# Minibinder substitutions against FtsE

The target was the cell division ATP-binding protein FtsE from Planctomycetota.

Target sequence: MTAVPLAISNLERRYRVGSSHEIVAVRDVSLEISSGSFVALVGASGSGKSTLLALLGALDRPTSGTVRVGDQELSGCSDVELARLRRRMGFVFQSESLIPRLPAWENVSYPLVAQGIGEPSRRQLAESLLDRLGLASRFEALPEELSGGEQQRVAVARALVGSPEVLLADEPTSHLDAESAERTCALFREVHSQGTTVVVATHDPELVESATRVVTLEAGRVIDDQDGRDDGPEEIGQDAATIR

Starting binder sequence: MSKEELKELIKEFKILRRQFEINSISDEQVEKFIEYFEKNGGESTKRIVKILKLLIKERKKKR

This is the structural model for those sequences.
Amino acid sequence: MTAVPLAISNLERRYRVGSSHEIVAVRDVSLEISSGSFVALVGASGSGKSTLLALLGALDRPTSGTVRVGDQELSGCSDVELARLRRRMGFVFQSESLIPRLPAWENVSYPLVAQGIGEPSRRQLAESLLDRLGLASRFEALPEELSGGEQQRVAVARALVGSPEVLLADEPTSHLDAESAERTCALFREVHSQGTTVVVATHDPELVESATRVVTLEAGRVIDDQDGRDDGPEEIGQDAATIR
Amino acid sequence: MSKEELKELIKEFKILRRQFEINSISDEQVEKFIEYFEKNGGESTKRIVKILKLLIKERKKKR
Repeated sequence: MTAVPLAISNLERRYRVGSSHEIVAVRDVSLEISSGSFVALVGASGSGKSTLLALLGALDRPTSGTVRVGDQELSGCSDVELARLRRRMGFVFQSESLIPRLPAWENVSYPLVAQGIGEPSRRQLAESLLDRLGLASRFEALPEELSGGEQQRVAVARALVGSPEVLLADEPTSHLDAESAERTCALFREVHSQGTTVVVATHDPELVESATRVVTLEAGRVIDDQDGRDDGPEEIGQDAATIR
Repeated sequence: MSKEELKELIKEFKILRRQFEINSISDEQVEKFIEYFEKNGGESTKRIVKILKLLIKERKKKR
């Protein structure tokens, strides 16, 4: 069903504050993301996309400004409250590894263990997602037996296994061949059509075309925001020529 | 434990710690994982149980 809205106001994130090498990764960003949106964050490497996703996902705290998920402002949350909030989210991060020594189906399903869901049900949910991602022959494969692209698709399945209200994905198709990328894009479109709010940082034209809104970042700032795209985004000037 | 084995253990620990942070796995949930693997696992999961116990220890120190 419908995911909660996300709102950020005057958001700023700085690193190495007070040094000669201070980095301002996010500079005065304000965005309101409606429940059920599919937002593509586009921009060059270092433009602030990953930092913005981490802030939206309560994995980092802003230097100033606010993040709100639904009716909850994150700056006032304890670590316990933030962890509870993150359980309503799915995360795909670019360089995240699978848990070694667990097979693919268990890497997908382990977030469900604490919900009291038994092994048969966890396995069925994990295998259904893996099948959708073209990994039906790989359920028992250990991470060392999987290609980088296969590992990425297992991570996508893991992000979705809990039926999150919000999916936050950082370059989820960057390691994938065209067929695998399309399977991932199709799954993102499906979960969006079911009411999940999707925010994806990407260079992939297929994901940008799937988005209902395209937000362009440059040097930590929003420089363009194309909302209301029904049939896919127009070509994005900075990244439109790049196919991954 | 050899130097190579220690390096691999540390690498696996860091991966598991990061994944459990991202997925907001609580201390109670980590304990459920330990119980699950101790009951249902074989030799291949003994290392995961060891790493999970280290994770719980680390988390309690940070409180």

All structures and outcomes below were predicted computationally, and none was tested by experiment.

## The binder's helical face

The first variant put alanine in place of the binder's Phe33 and tryptophan in place of Ile48. Phe33, in helix 2, had rested against the target's Tyr110 and Val113, while Ile48, in helix 3, had grazed its Pro100 and Leu102. The change was predicted to hurt binding badly, and the starting design remained the incumbent. No reliable binding mode emerged; lost aromatic packing, added bulk or both may have been responsible.

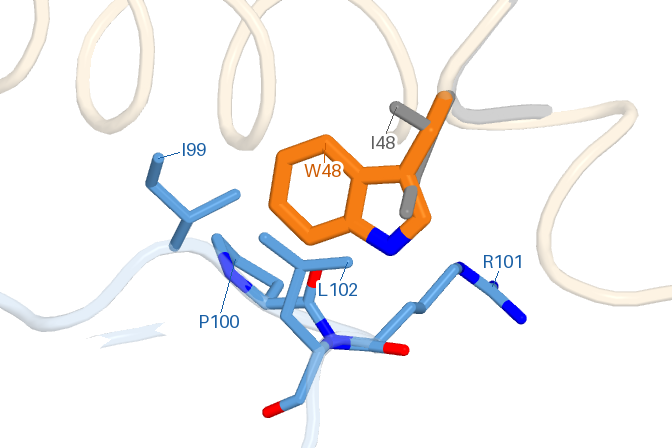
Tryptophan in place of Ile48, overlaid on the earlier pose, with the old side chain gray, the new one orange and target residues Ile99 to Leu102 blue. The close-ups each come from a single predicted structure, whose polar contacts are dashed; the text counts only contacts that most of the models share.

Next came methionine in place of Ile22 and leucine in place of Arg47. Ile22, in helix 1, had touched the target's Phe91 and Phe93, and Arg47, in helix 3, had lain against its like-charged Arg101. After these substitutions, the predicted affinity was lower. The pose was uncertain, but any relief of charge repulsion apparently failed to offset the pair's costs.

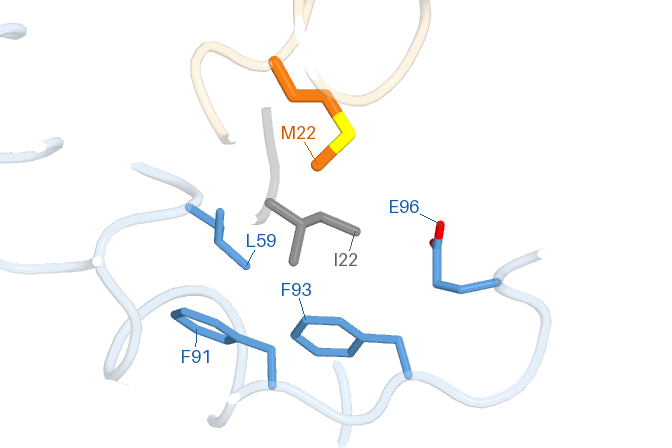
Methionine in place of Ile22, overlaid on the earlier pose near target Phe91 and Phe93.

Arginine in place of Gln29 and histidine in place of Phe33 altered helix 2, where the glutamine had met target Ala114 and the phenylalanine target Tyr110 and Val113. Modelled engagement of the target waned sharply. The binder could not be placed with confidence, perhaps because this largely nonpolar patch suited neither a charge nor a more polar ring.

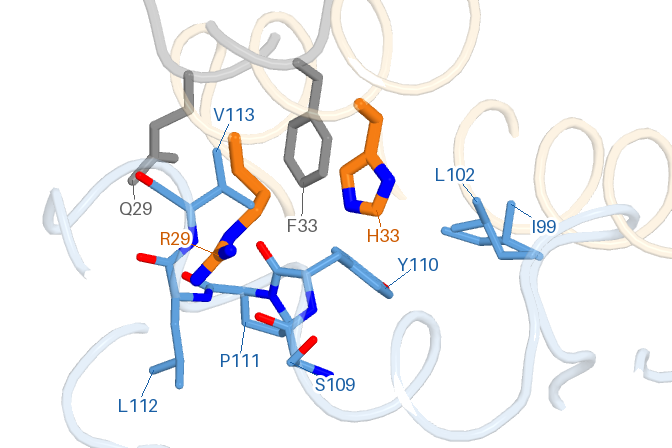
Histidine in place of Phe33 and arginine in place of Gln29, overlaid on the earlier pose beside target Ser109 to Val113.

Tyrosine in place of Gln19 was paired with alanine in place of Lys32. From helix 1, Gln19 had hydrogen-bonded to the target's Glu96, Arg158 and Ser97 backbone; Lys32, in helix 2, had only brushed its Val113 and Ala114. The computed complex held together far less tightly than the incumbent's. Its geometry was unreliable, though a large ring plausibly fitted poorly where an amide had both donated and accepted hydrogen bonds.

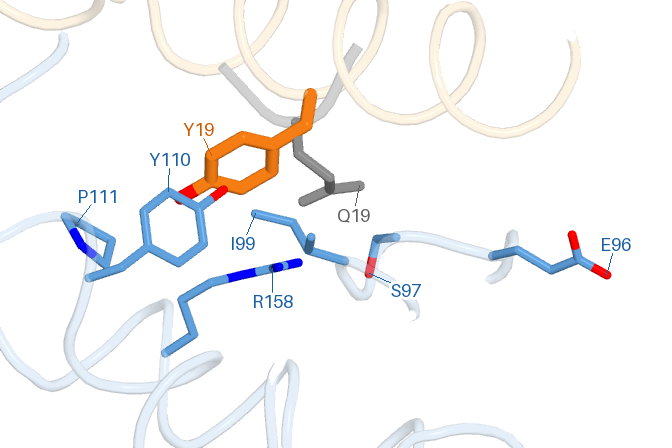
Tyrosine in place of Gln19, among target Glu96, Ser97 and Arg158.

Another variant had phenylalanine in place of both Glu12 and Gln29. Glu12, in helix 1, had touched target Pro100 and formed a salt bridge with target Arg101, while Gln29 had contacted target Ala114. Its predicted binding greatly underperformed the incumbent's. Without a trustworthy pose, the loss of polar groups could not be separated from crowding by the rings.

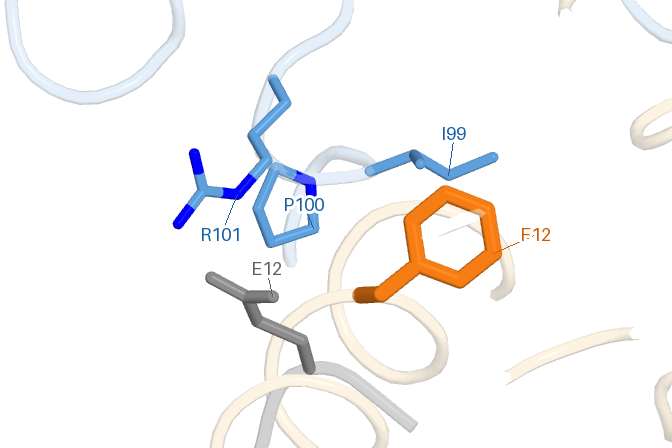
Phenylalanine in place of Glu12, overlaid on the earlier pose by target Pro100 and Arg101.

## Around the target's Ser97 to Pro103 loop

Glutamate in place of Lys11 came with arginine in place of Ser44. Lys11, in helix 1, had made no lasting contact, and Ser44, in helix 3, had scarcely reached target Arg101. This variant was expected to bind more strongly and became the incumbent. Arg44 formed a salt bridge with target Glu106, whereas Glu11 stayed unengaged. The longer, positive side chain was the likelier contributor, although it was not tested alone.

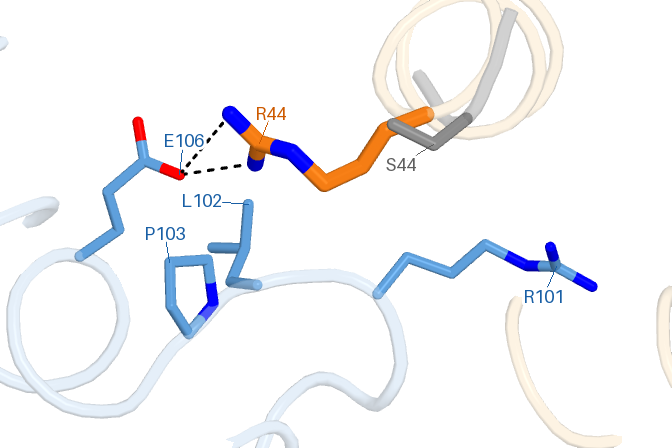
Arginine in place of Ser44, with target Arg101 and Glu106.

Valine in place of Ile34 and leucine in place of Ile48 followed. Ile34, in helix 2, had no regular target partner, and Ile48 now leaned on target Arg101. The change was predicted to be roughly neutral for binding and was not kept. Leu48 touched target Leu102 as well as Arg101, and Val34 stayed out of contact, suggesting that these similar aliphatic side chains did much the same job.

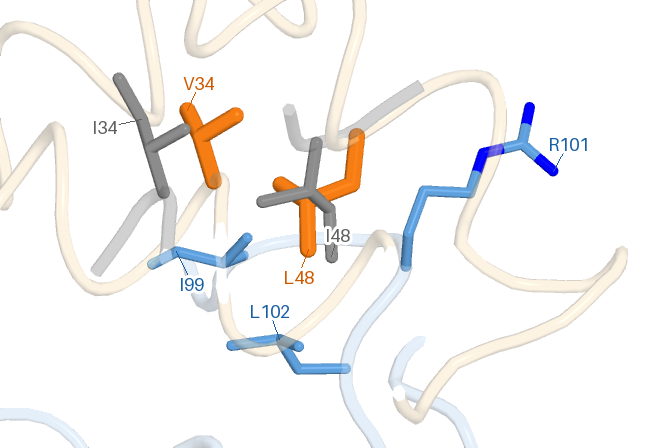
Leucine in place of Ile48 and valine in place of Ile34, with target Ile99, Arg101 and Leu102.

Aspartate in place of Glu12 and proline in place of Arg44 changed the residues salt-bridged to the target's Arg101 and Glu106, respectively. Afterwards, the computed affinity was much lower, and no dependable pose was found. Aspartate may have been too short, while proline removed a charge and could have distorted helix 3.

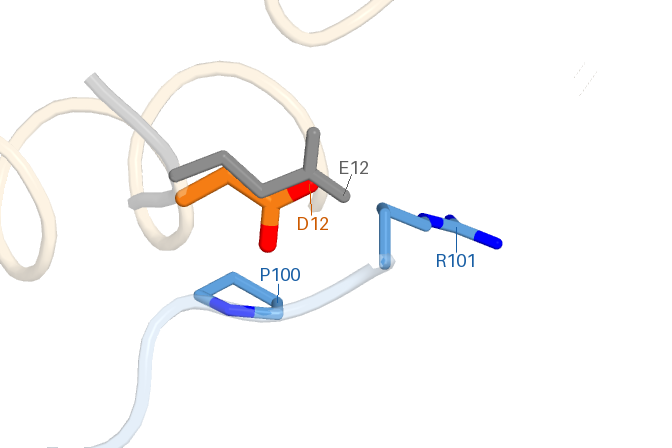
Aspartate in place of Glu12, beside target Pro100 and Arg101.

Arginine in place of Glu12 was combined with valine in place of Ile15. In helix 1, Glu12 had paired with target Arg101, and Ile15 had sat against target Ser97 and Pro100. Predicted engagement fell steeply. The new contacts were unresolved, but repulsion from target Arg101 and thinner packing against the loop were both plausible causes.

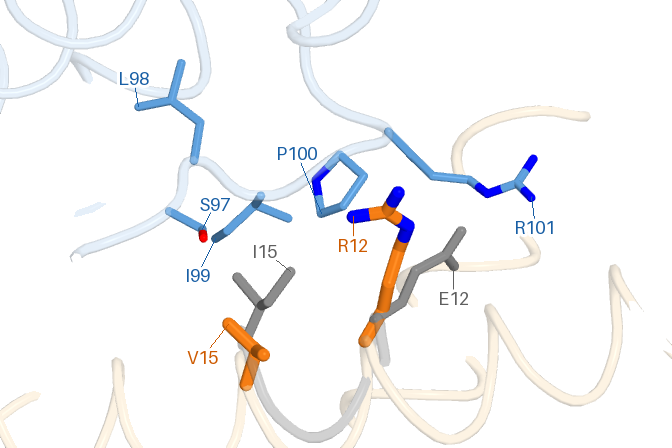
Valine in place of Ile15 and arginine in place of Glu12, overlaid on the earlier pose along target Ser97 to Arg101.

The next variant put isoleucine in place of Gln19 and asparagine in place of Tyr36. Gln19 had hydrogen-bonded to the target's Arg158 and Ser97 backbone; Tyr36, in helix 2, had touched its Val113 and hydrogen-bonded to its Arg122. The modelled complex was far less tight than the incumbent's and had no settled arrangement. Isoleucine's inability to form side-chain hydrogen bonds may have mattered, though asparagine could have shared the blame.

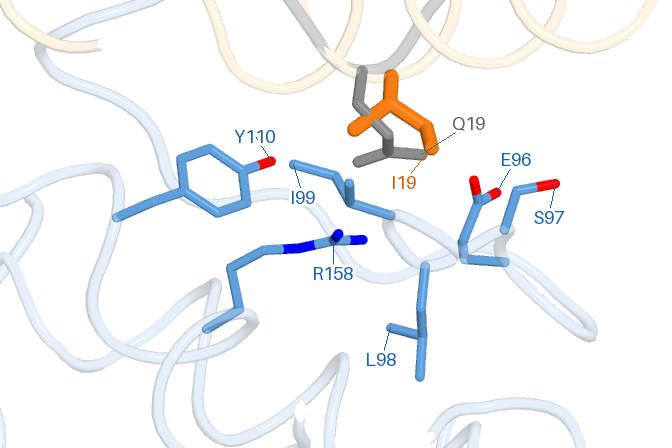
Isoleucine in place of Gln19, near target Ser97, Ile99 and Arg158.

## The turn between helices 1 and 2

Glycine in place of Ser24 was tested alone. This loop serine had touched target Ala83 and hydrogen-bonded to target Arg86 and, through its own backbone, target Arg87. The variant's predicted binding outperformed the incumbent's, and it was carried forward. Only the backbone bond remained, so contacts did not explain the gain. Glycine may have eased the turn by allowing backbone angles that strain other residues.

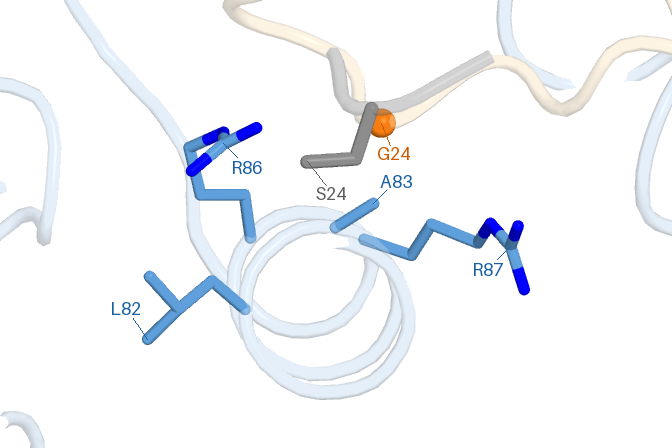
Glycine in place of Ser24, facing target Ala83, Arg86 and Arg87.

Phenylalanine in place of Glu21 accompanied alanine in place of Leu52. Glu21, late in helix 1, had offered target Arg86 only a backbone hydrogen bond, and Leu52, in helix 3, had no persistent contact. Stronger binding was expected, and both substitutions were kept. Phe21 retained the bond and settled against target Leu59 and Arg86, while the binder's Leu16 reached target Ile99. Added nonpolar packing probably helped, although an indirect effect of Ala52 remained possible.

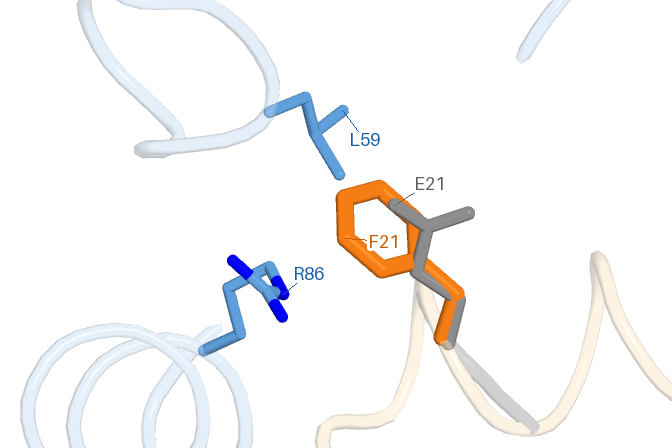
Phenylalanine in place of Glu21, with target Leu59 and Arg86.

Then came phenylalanine in place of Ile25 and threonine in place of Ile48. Ile25, in the loop, had touched target Ala114, and Ile48 had contacted target Ile99, Arg101 and Leu102. The change was predicted to help binding and entered the incumbent. Phe25 spread across target Tyr110, Pro111 and Ala114, and the binder's Gln29 gained a hydrogen bond to target Arg87. Thr48 made only glancing contact, and the Glu12 salt bridge disappeared along with some helix 1 packing. Better coverage near the turn seemingly outweighed those losses, though neither substitution was isolated.

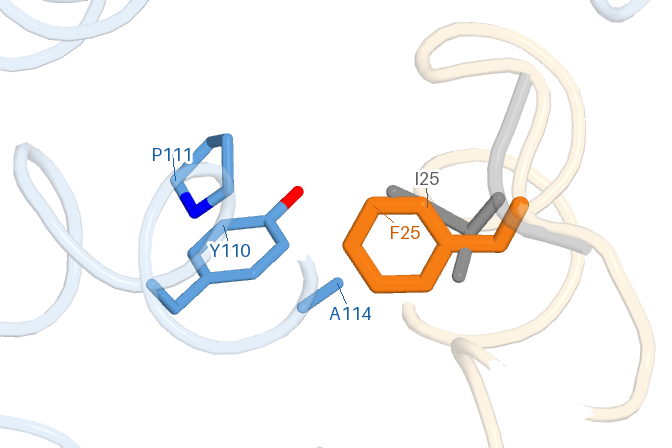
Phenylalanine in place of Ile25, with target Tyr110, Pro111 and Ala114.

## Helix 2 and the flanks of the turn

Tryptophan in place of Tyr36 replaced a ring that had lain on the target's Val113 and Arg122 and hydrogen-bonded to its Glu119 and Arg122. The complex was predicted to be less tight than the incumbent's. Trp36 contacted target Leu102, Glu106, Tyr110 and Val113, while the binder's Phe37 lost its hold on Glu106 and Tyr110. The larger ring may have displaced its neighbour as well as giving up the hydrogen bonds, and a restored Glu12 salt bridge did not compensate.

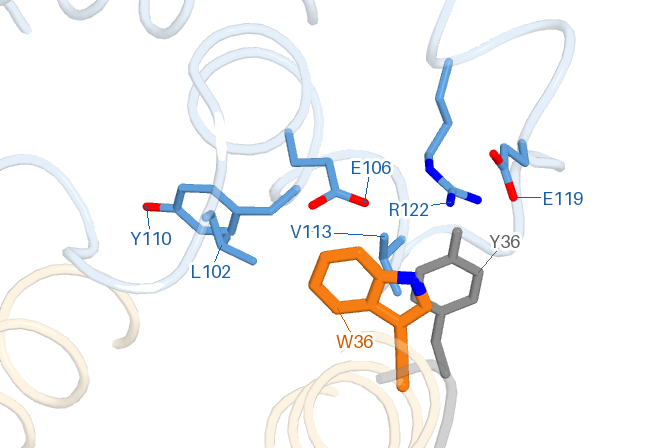
Tryptophan in place of Tyr36, among target Glu106, Tyr110, Val113, Glu119 and Arg122.

Methionine in place of Phe21 was tried with tryptophan in place of Ser26. Phe21 had covered target Leu59 and Arg86, while the loop's Ser26 had skimmed target Arg87. Predicted binding paralleled that of the incumbent, which stayed. Met21 kept the Leu59 contact and the backbone bond, and Trp26 reached target Asp79, Val80 and Ala83. That extra surface either added little or balanced a loss at position 21.

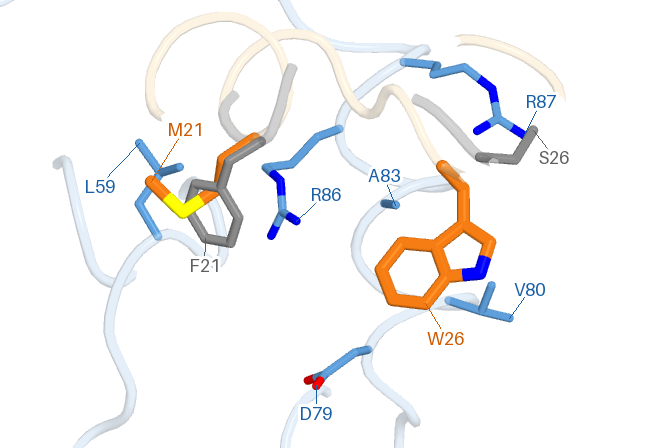
Methionine in place of Phe21 and tryptophan in place of Ser26, with target Leu59, Asp79, Val80 and Ala83.

Glutamine in place of Gly24 came with tyrosine in place of Lys32. The glycine backbone had bonded to target Arg87, and the lysine had rested on target Ala114. This variant was expected to bind much more weakly than the incumbent and yielded no credible pose. A turn that preferred glycine would fit this result, but so would crowding by Tyr32.

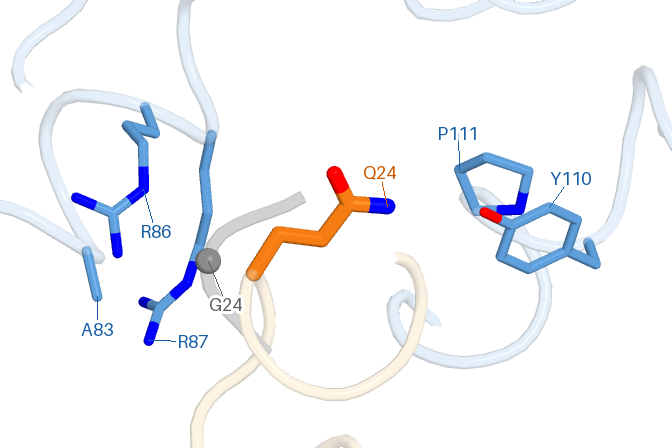
Glutamine in place of Gly24, overlaid on the earlier pose near target Ala83, Arg86 and Arg87.

Methionine in place of Phe21 returned, now with valine in place of Asn23. Phe21 had lain on target Leu59 and Arg86; Asn23, ending helix 1, had hydrogen-bonded to target Tyr110 and touched target Pro111. The change was computed to be about neutral for binding and was not adopted. Met21 preserved the ring's contacts, and Val23 nestled against Tyr110 and Pro111, so nonpolar contact may have stood in for the hydrogen bond.

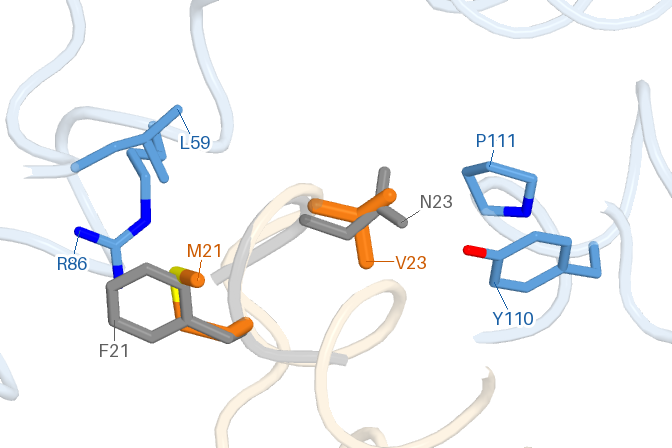
Valine in place of Asn23 and methionine in place of Phe21, with target Leu59, Arg86, Tyr110 and Pro111.

Lysine in place of Arg18 was paired with valine in place of Tyr36. Arg18, in helix 1, had lacked a stable partner, whereas Tyr36 had engaged target Val113, Glu119 and Arg122. After these substitutions, the predicted affinity was about the same, and the incumbent stood. Val36 touched only Val113, while Lys18 and Ile22 picked up target Phe93. Either the tyrosine's hydrogen bonds were dispensable or the new packing made up for them.

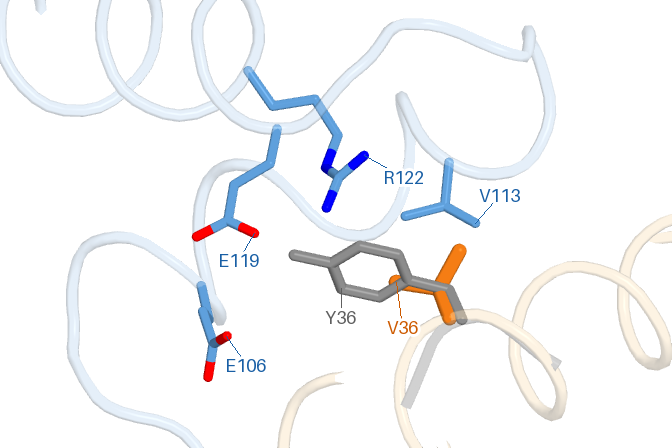
Valine in place of Tyr36, near target Val113, Glu119 and Arg122.

## The whole interface

The best design carried Glu11, Phe21, Gly24, Phe25, Arg44, Thr48 and Ala52, and was predicted to bind far better than the start, with a confidently modelled interface.

Final sequence: MSKEELKELIEEFKILRRQFFINGFSDEQVEKFIEYFEKNGGERTKRTVKIAKLLIKERKKKR

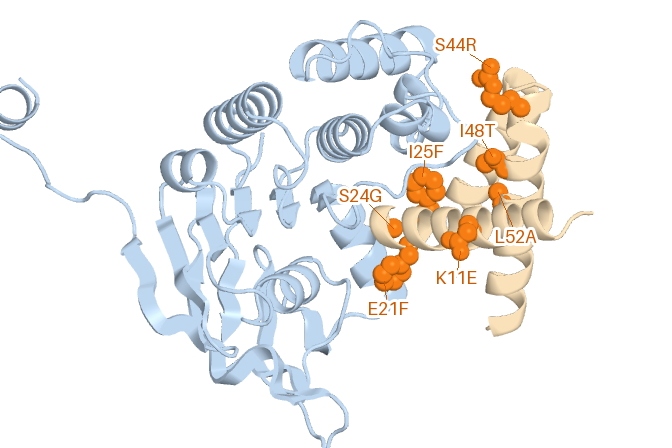
The final complex, with the target pale blue, the binder pale orange and side chains that differ from the start as orange spheres.

The predictions favored aromatic coverage of the target's Tyr110 to Ala114 surface, supplied by the binder's Phe25, Phe33, Tyr36 and Phe37. In helix 1, they favored nonpolar side chains at 15, 21 and 22, facing target Pro100, Leu59 and Phe91, respectively, and a hydrogen-bonding glutamine at 19 directed toward target Arg158. Glycine at 24 was the only gain traced to a single substitution. Glu12 and Arg44 also belonged to the preferred designs, although neither kept its salt bridge in the final model.

The predictions disfavored tryptophan at binder position 36. Every variant that replaced Glu12, Gln19 or Phe33 also fared far worse, always alongside another substitution, which made these the residues to be most wary of changing.